# Editing an antibody against a Microcystis head-tail joining protein

The target was the head-tail joining protein from Microcystis, possibly just one domain of it.

Target sequence: MLNENLDTFLDLDHFAVTATLGNVAVKVIFDDTFAAFELGAEGRSITAFGKSSDLINVSHGDGIEVNGIDYVVVGVQPQGDGAFTLLILKQQ

Starting antibody Fv, numbered sequentially along each chain: VH: EVQLQQSGPELVKPGASVKISCKASGYSFNYYFMNWVKQSHGKNLEWIGLIFPYNGKTRYNQKFKGKATLTVDKSSRTAYMELLSLTSEDSAVYYCARSDPFESGFDVWGAGTTVTVSS VL: DIQMTQTTSSLSASLGDRVTISCRASQDIDDNLHWYQQKPDGTVNLLIFYADRLQSGVPSRFSGSGSGTDYSLTISNLEQEDIATYFCQQLYSLPYTFGGGTKLEIK

All structures and binding outcomes here were computed, and none was measured.

Trial 1. With heavy Y32L + heavy E103G + light L94Y installed, the antibody was predicted to be an inferior binder. Heavy Y32 had rested against target F84, light L94 had grazed target D13, and heavy E103 had made no lasting contact. The variant could not be placed reliably on the target. Losing the ring beside F84 may have hurt, but the three effects could not be separated.

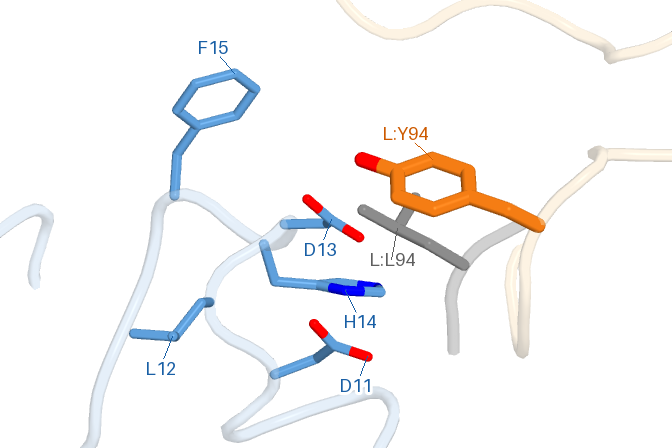
Light L94Y near target D13, H14 and F15, with the old side chain in gray, the new one in orange and target residues in blue. Here and below, any dashes link polar atoms that lie close in one sampled model; the text goes by what most predictions agree on, which may be fewer bonds.

Trial 2. What heavy Y31P + heavy K57R + light Y92D did to predicted binding was improve it. In CDR-H1, proline gave up tyrosine's packing and hydrogen bond with target Q79 but stayed against target F49, G80 and F84. In CDR-H2, arginine left target F15, kept the salt bridge to target D31 and added one to target D7, as its broad charged tip allows. Light D92 formed a backbone hydrogen bond with target H14, which the tyrosine had only brushed. Any of these could have helped, and the variant became the working design.

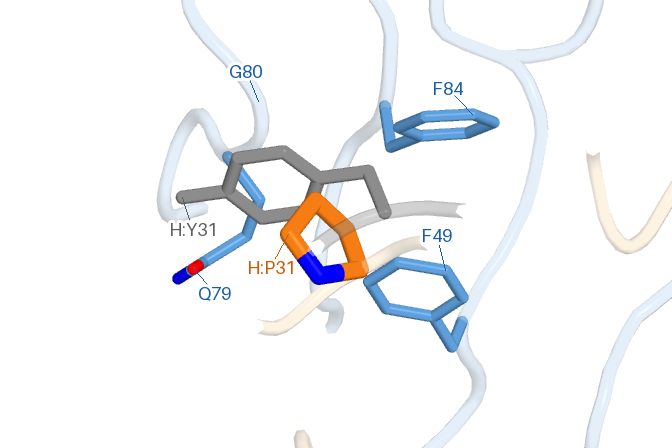
Heavy Y31P beside target F49, Q79, G80 and F84.

Trial 3. Following heavy P31Y + heavy D100E, the modelled complex showed essentially unchanged binding. The restored tyrosine regained its packing and hydrogen bond with target Q79. However, heavy E100 lacked the aspartate's contact with target F84, heavy Y32 also left F84, and light L94 lost its packing and backbone hydrogen bond with target D13. Gains and losses may have cancelled, and neither edit was kept.

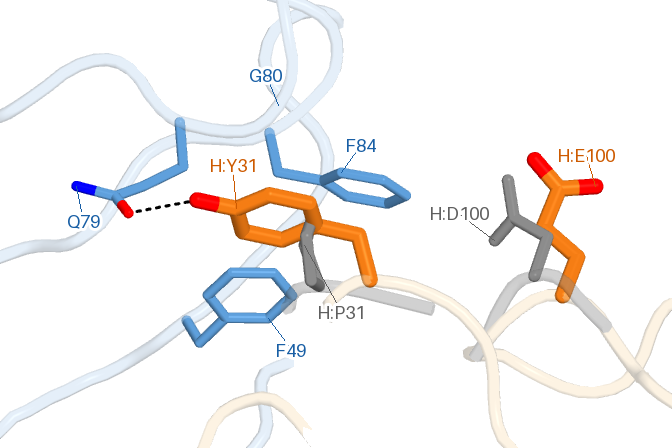
Heavy P31Y + heavy D100E with target F49, Q79, G80 and F84.

Trial 4. Computed against the working design, heavy L50F + heavy F102Q came out strongly negative for binding. Heavy L50 had touched target F15, while heavy F102 in CDR-H3 had nestled among target K27, V28, I29, F49, G50, K51 and F84. No dependable binding position emerged for the variant. Polar glutamine seemed a poor substitute for a ring on that largely nonpolar stretch of strands, though the other edit could also have contributed.

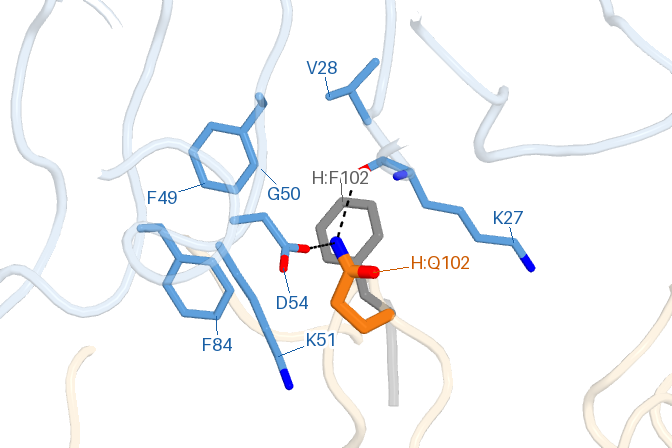
Heavy F102Q among target K27, V28, F49, G50, K51 and F84.

Trial 5. Following heavy R59K + heavy F102N, the antibody was expected to bind far less tightly, and its placement became uncertain. Heavy R59 had lain against target F15, and lysine kept its charge without its flat guanidinium group. Asparagine, small and polar, probably could not cover the surface that heavy F102 had buried.

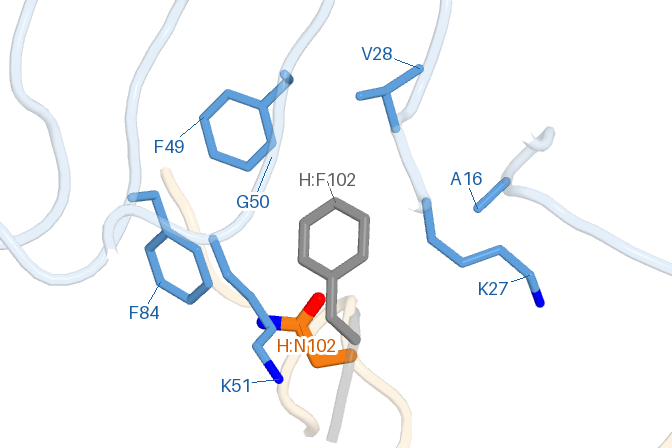
Heavy F102N, overlaid on the working design's pose, near target K27, V28, F49, G50, K51 and F84.

Trial 6. With heavy F102W + light L94R installed, the antibody was a far inferior binder in the predictions, with no trustworthy pose. Tryptophan preserved aromatic character but may have been too large for the phenylalanine's site. Light L94 had packed against target D13 and shared a backbone hydrogen bond with it, so disturbing that contact was another possible cause.

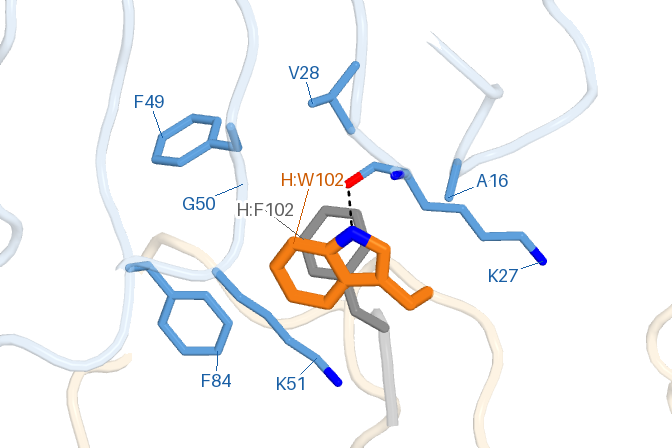
Heavy F102W among target A16, K27, V28, F49, G50, K51 and F84.

Trial 7. Heavy F33L + heavy F102R sharply reduced predicted binding. Heavy F33 in CDR-H1 had pressed against target F15 and I29, so the pair removed two rings from the hydrophobic interface. The variant found no convincing position. Arginine would also have brought positive charge close to target K27 and K51, a plausible further penalty.

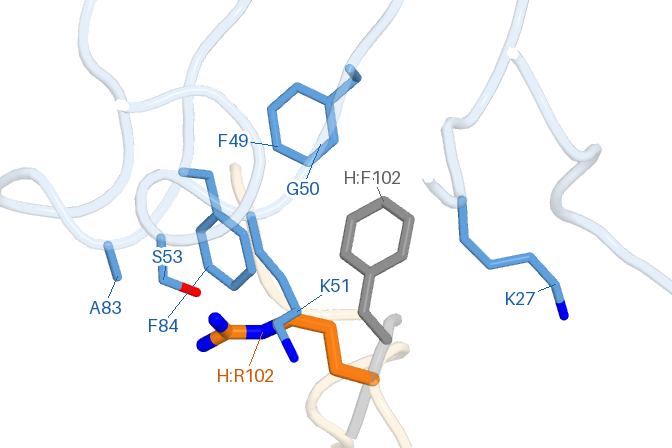
Heavy F102R, superimposed on the working design's pose, near target K27, F49, G50, K51 and F84.

Trial 8. Following heavy Y54F + light R53K, the complex showed improved binding in the model. Heavy Y54 in CDR-H2 had touched target L86, and without the hydroxyl the ring lay against both L86 and target Q79. Light 53 had no consistent contact as either residue. That made the heavy edit the likelier contributor, although it was not tested alone. Both edits joined the working design.

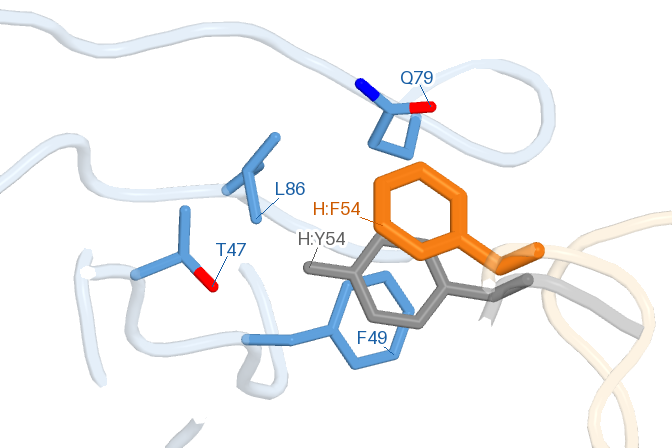
Heavy Y54F beside target T47, F49, Q79 and L86.

Trial 9. For heavy N55H + heavy R59K + heavy P101F, the computed outcome was strongly negative relative to the working design. Heavy N55 had skimmed target D31, heavy R59 had met target F15, and heavy P101 had fitted against target I29 and F84. The variant's position was unresolved. Replacing a compact, rigid proline with a bulky ring might have reshaped CDR-H3 right beside heavy F102, but the other edits remained suspects.

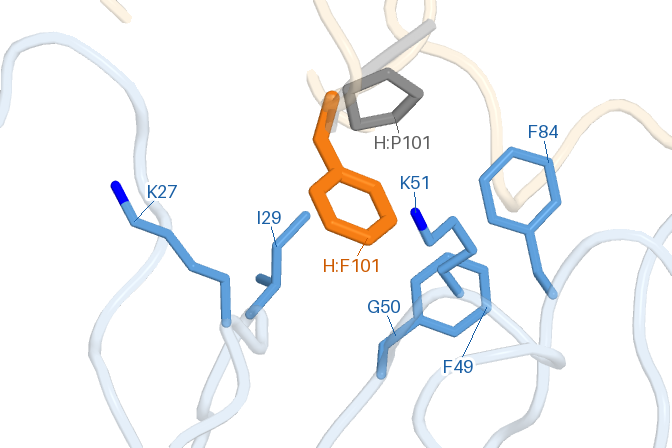
Heavy P101F near target K27, I29, F49 and F84.

Trial 10. Following heavy R57N + heavy D100Y, the antibody was predicted to bind less tightly. Short, neutral asparagine lost the salt bridge to target D31 and only grazed D31 and target F15. Tyrosine at heavy 100 did not keep the aspartate's contact with target F84, and light L94 lost its backbone hydrogen bond to target D13. The missing charge pair was a likely part of the cost.

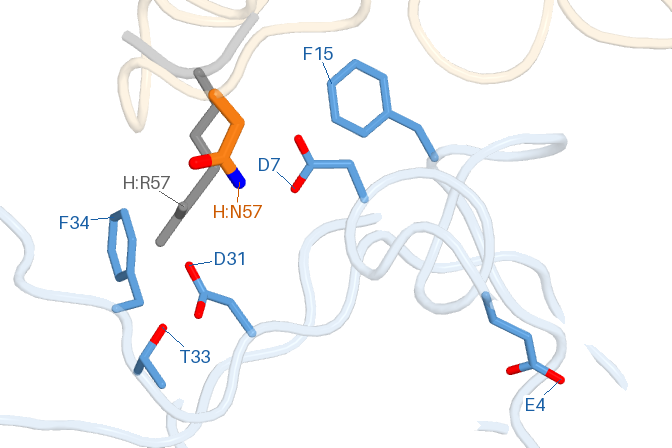
Heavy R57N near target D7, F15 and D31.

Trial 11. With heavy F33L + heavy G56N + heavy P101V installed, the antibody was modelled as a much poorer binder, and it sat differently on the target. Heavy 33 traded target F15 and I29 for target F9, while heavy 101 traded target I29 and F84 for target L6 and F9. Heavy 56 made no stable contact before or after. The new residues were still hydrophobic, which suggested that shape mattered too.

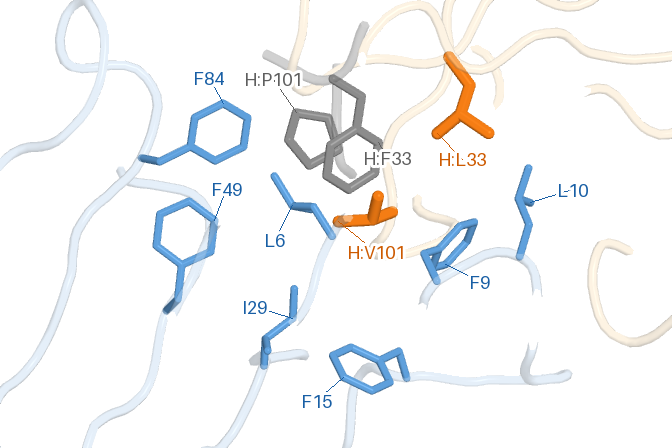
Heavy P101V + heavy F33L with target L6, F9, F15, I29 and F84.

Trial 12. What heavy L50F + heavy E103S did to predicted binding was essentially nothing. Phenylalanine met target F15 just as leucine had. Serine gave up the packing and salt bridge that heavy E103 had by then formed with target K51, so that pairing looked dispensable unless the new ring compensated. The tolerance of L50F here also pointed to F102Q as the main problem in trial 4. The working design stayed as it was.

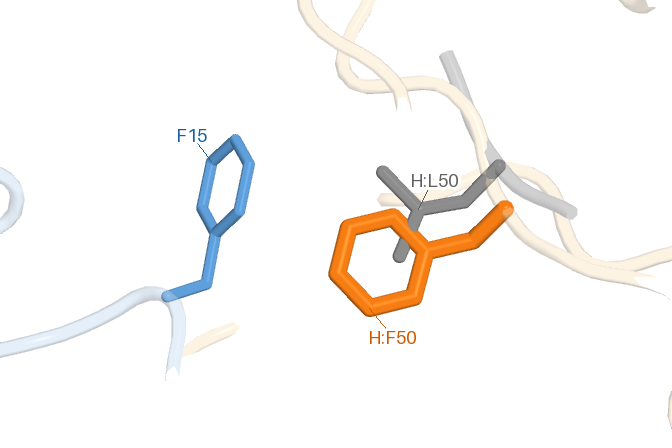
Heavy L50F beside target F15.

Trial 13. Following heavy D100E + heavy G105Y, the predicted complex showed improved binding. The edited residues' own contacts did not explain this: glutamate touched target F84 more lightly than aspartate had, and heavy 105 still had no regular contact. Elsewhere, heavy R57 gained packing with target F15, heavy P101 with target F49, and light Y96 gained a hydrogen bond to target H14, while light L94 lost its backbone bond to target D13. A subtle adjustment of CDR-H3 might have been responsible. Both edits were carried forward.

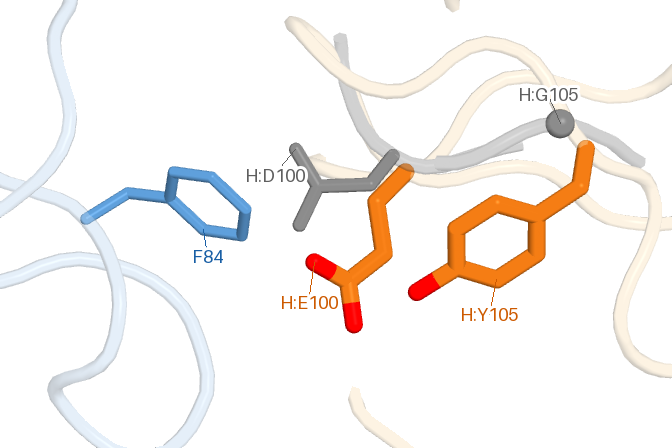
Heavy D100E + heavy G105Y with target F84.

Trial 14. Computed against the working design, heavy F33L was negative for binding. Phenylalanine had spanned target H14, F15 and I29, whereas leucine reached only H14. This single edit showed the modelled value of the ring, which probably lay in bridging the target's loop and the neighbouring strand. The drop was smaller than in trials 7 and 11, suggesting that the accompanying edits had added damage there.

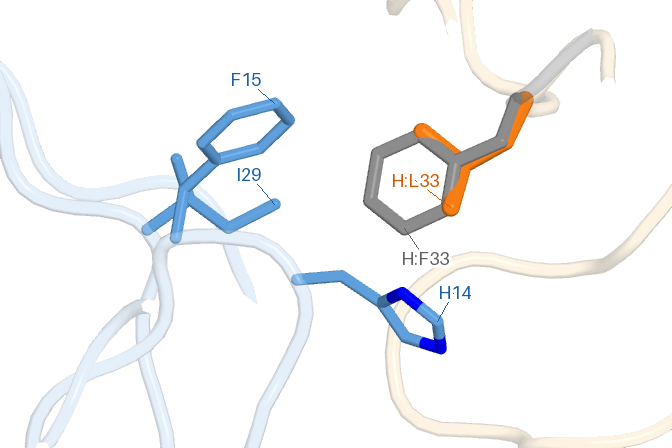
Heavy F33L beside target H14, F15 and I29.

Trial 15. Following heavy F54R, the antibody was expected to bind more tightly. Phenylalanine had rested against target F49, Q79 and L86. Arginine kept only the F49 contact but added a salt bridge to target D31 and a hydrogen bond to target T47. Heavy N55 also gained a hydrogen bond to D31, and heavy P31 and Y32 picked up target Q79 and G80, respectively. The site apparently suited a long side chain with a nonpolar stem and a charged tip even better than a ring. The edit entered the working design.

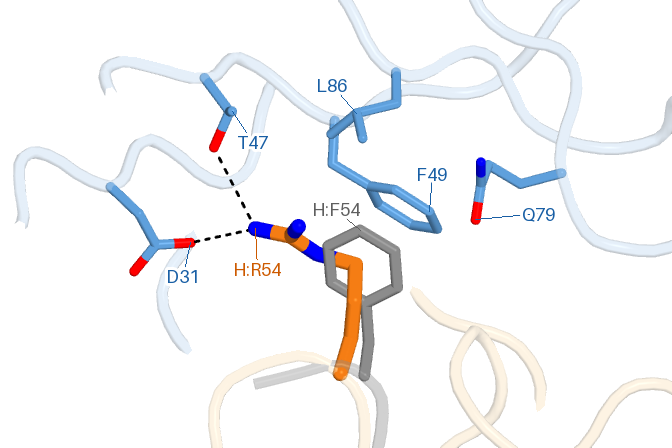
Heavy F54R among target D31, T47, F49, Q79 and L86.

Trial 16. With heavy R57W + light Y96F installed, the antibody was predicted to be an inferior binder. Tryptophan lay against target F15, I29 and D31 but could not form arginine's salt bridge. Light F96 still touched target H14 but lacked the hydroxyl for a hydrogen bond. Heavy F102 gained target F84, while heavy P31, Y32 and F52 lost target Q79, G80 and F15, respectively. The added packing evidently did not make up for these losses.

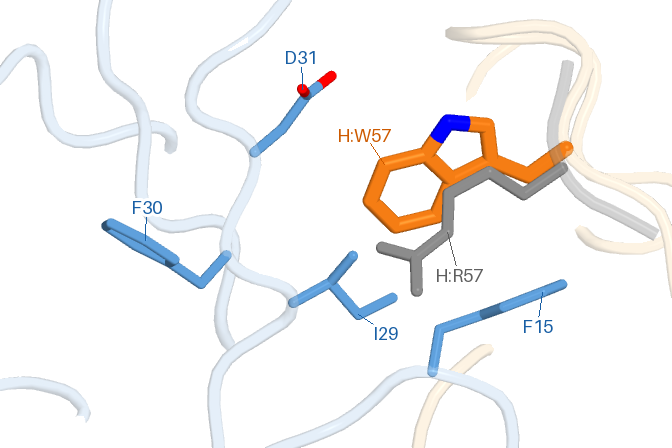
Heavy R57W beside target F15, I29 and D31.

Trial 17. Heavy R57E + heavy F102T greatly reduced modelled binding and shifted the pose. Glutamate put a negative charge next to target D31 in place of the salt bridge. Threonine held on to target K27 and V28 but lost target I29, F49, G50 and K51. Heavy P31, Y32 and F33 also lost contacts, and new ones from heavy S28, P31 and P101 did not compensate. Charge repulsion and lost packing probably both played a part.

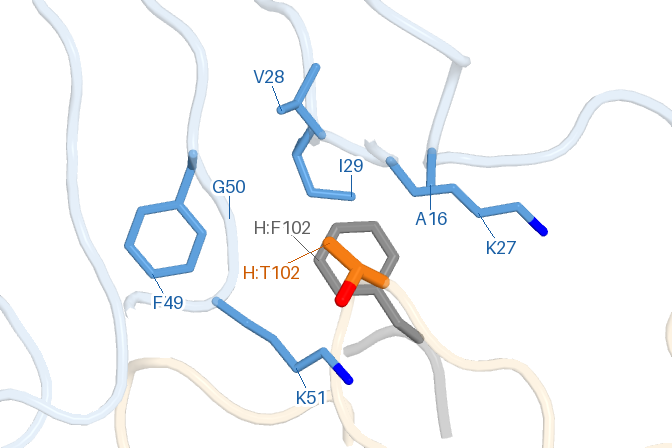
Heavy F102T among target K27, V28, I29, F49, G50 and K51.

The best design was the one from trial 15, which had a confidently modelled interface and was predicted to bind far better than the start. It carried heavy Y31P + Y54R + K57R + D100E + G105Y and light R53K + Y92D.

Final sequence: VH: EVQLQQSGPELVKPGASVKISCKASGYSFNPYFMNWVKQSHGKNLEWIGLIFPRNGRTRYNQKFKGKATLTVDKSSRTAYMELLSLTSEDSAVYYCARSEPFESYFDVWGAGTTVTVSS VL: DIQMTQTTSSLSASLGDRVTISCRASQDIDDNLHWYQQKPDGTVNLLIFYADKLQSGVPSRFSGSGSGTDYSLTISNLEQEDIATYFCQQLDSLPYTFGGGTKLEIK

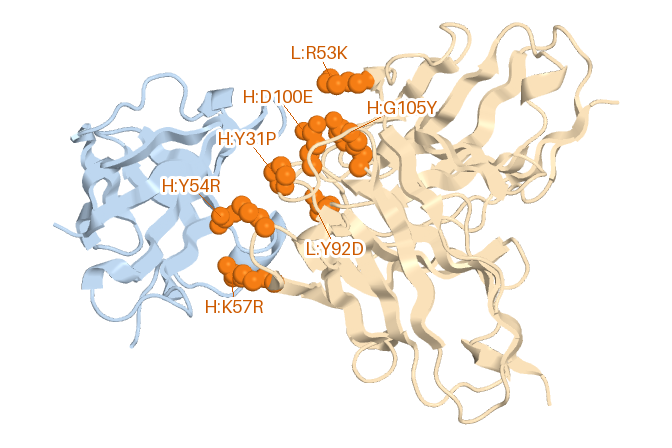
The final complex, with the target in pale blue, the antibody in pale orange and side chains that differ from the start as orange spheres.

Overall, the predictions favored close hydrophobic packing on target F15, I29, F49 and F84, supplied by phenylalanines at heavy 33, 52 and 102 and a compact proline at heavy 101. Every variant that replaced heavy F102 or P101 fared far worse, although each carried other edits too. Heavy 50 accepted leucine or phenylalanine, and heavy 31 proline or tyrosine.

Around that core, the predictions favored arginines at heavy 54 and 57 facing target D31, supported by a hydrogen bond from heavy N55. Target H14 was served by hydrogen bonds from light Y96 and heavy R59, which also formed a salt bridge with target D11. The changes to avoid, by these predictions, were shrinking heavy F33, swapping heavy P101 or F102, and putting a neutral or acidic side chain at heavy 57.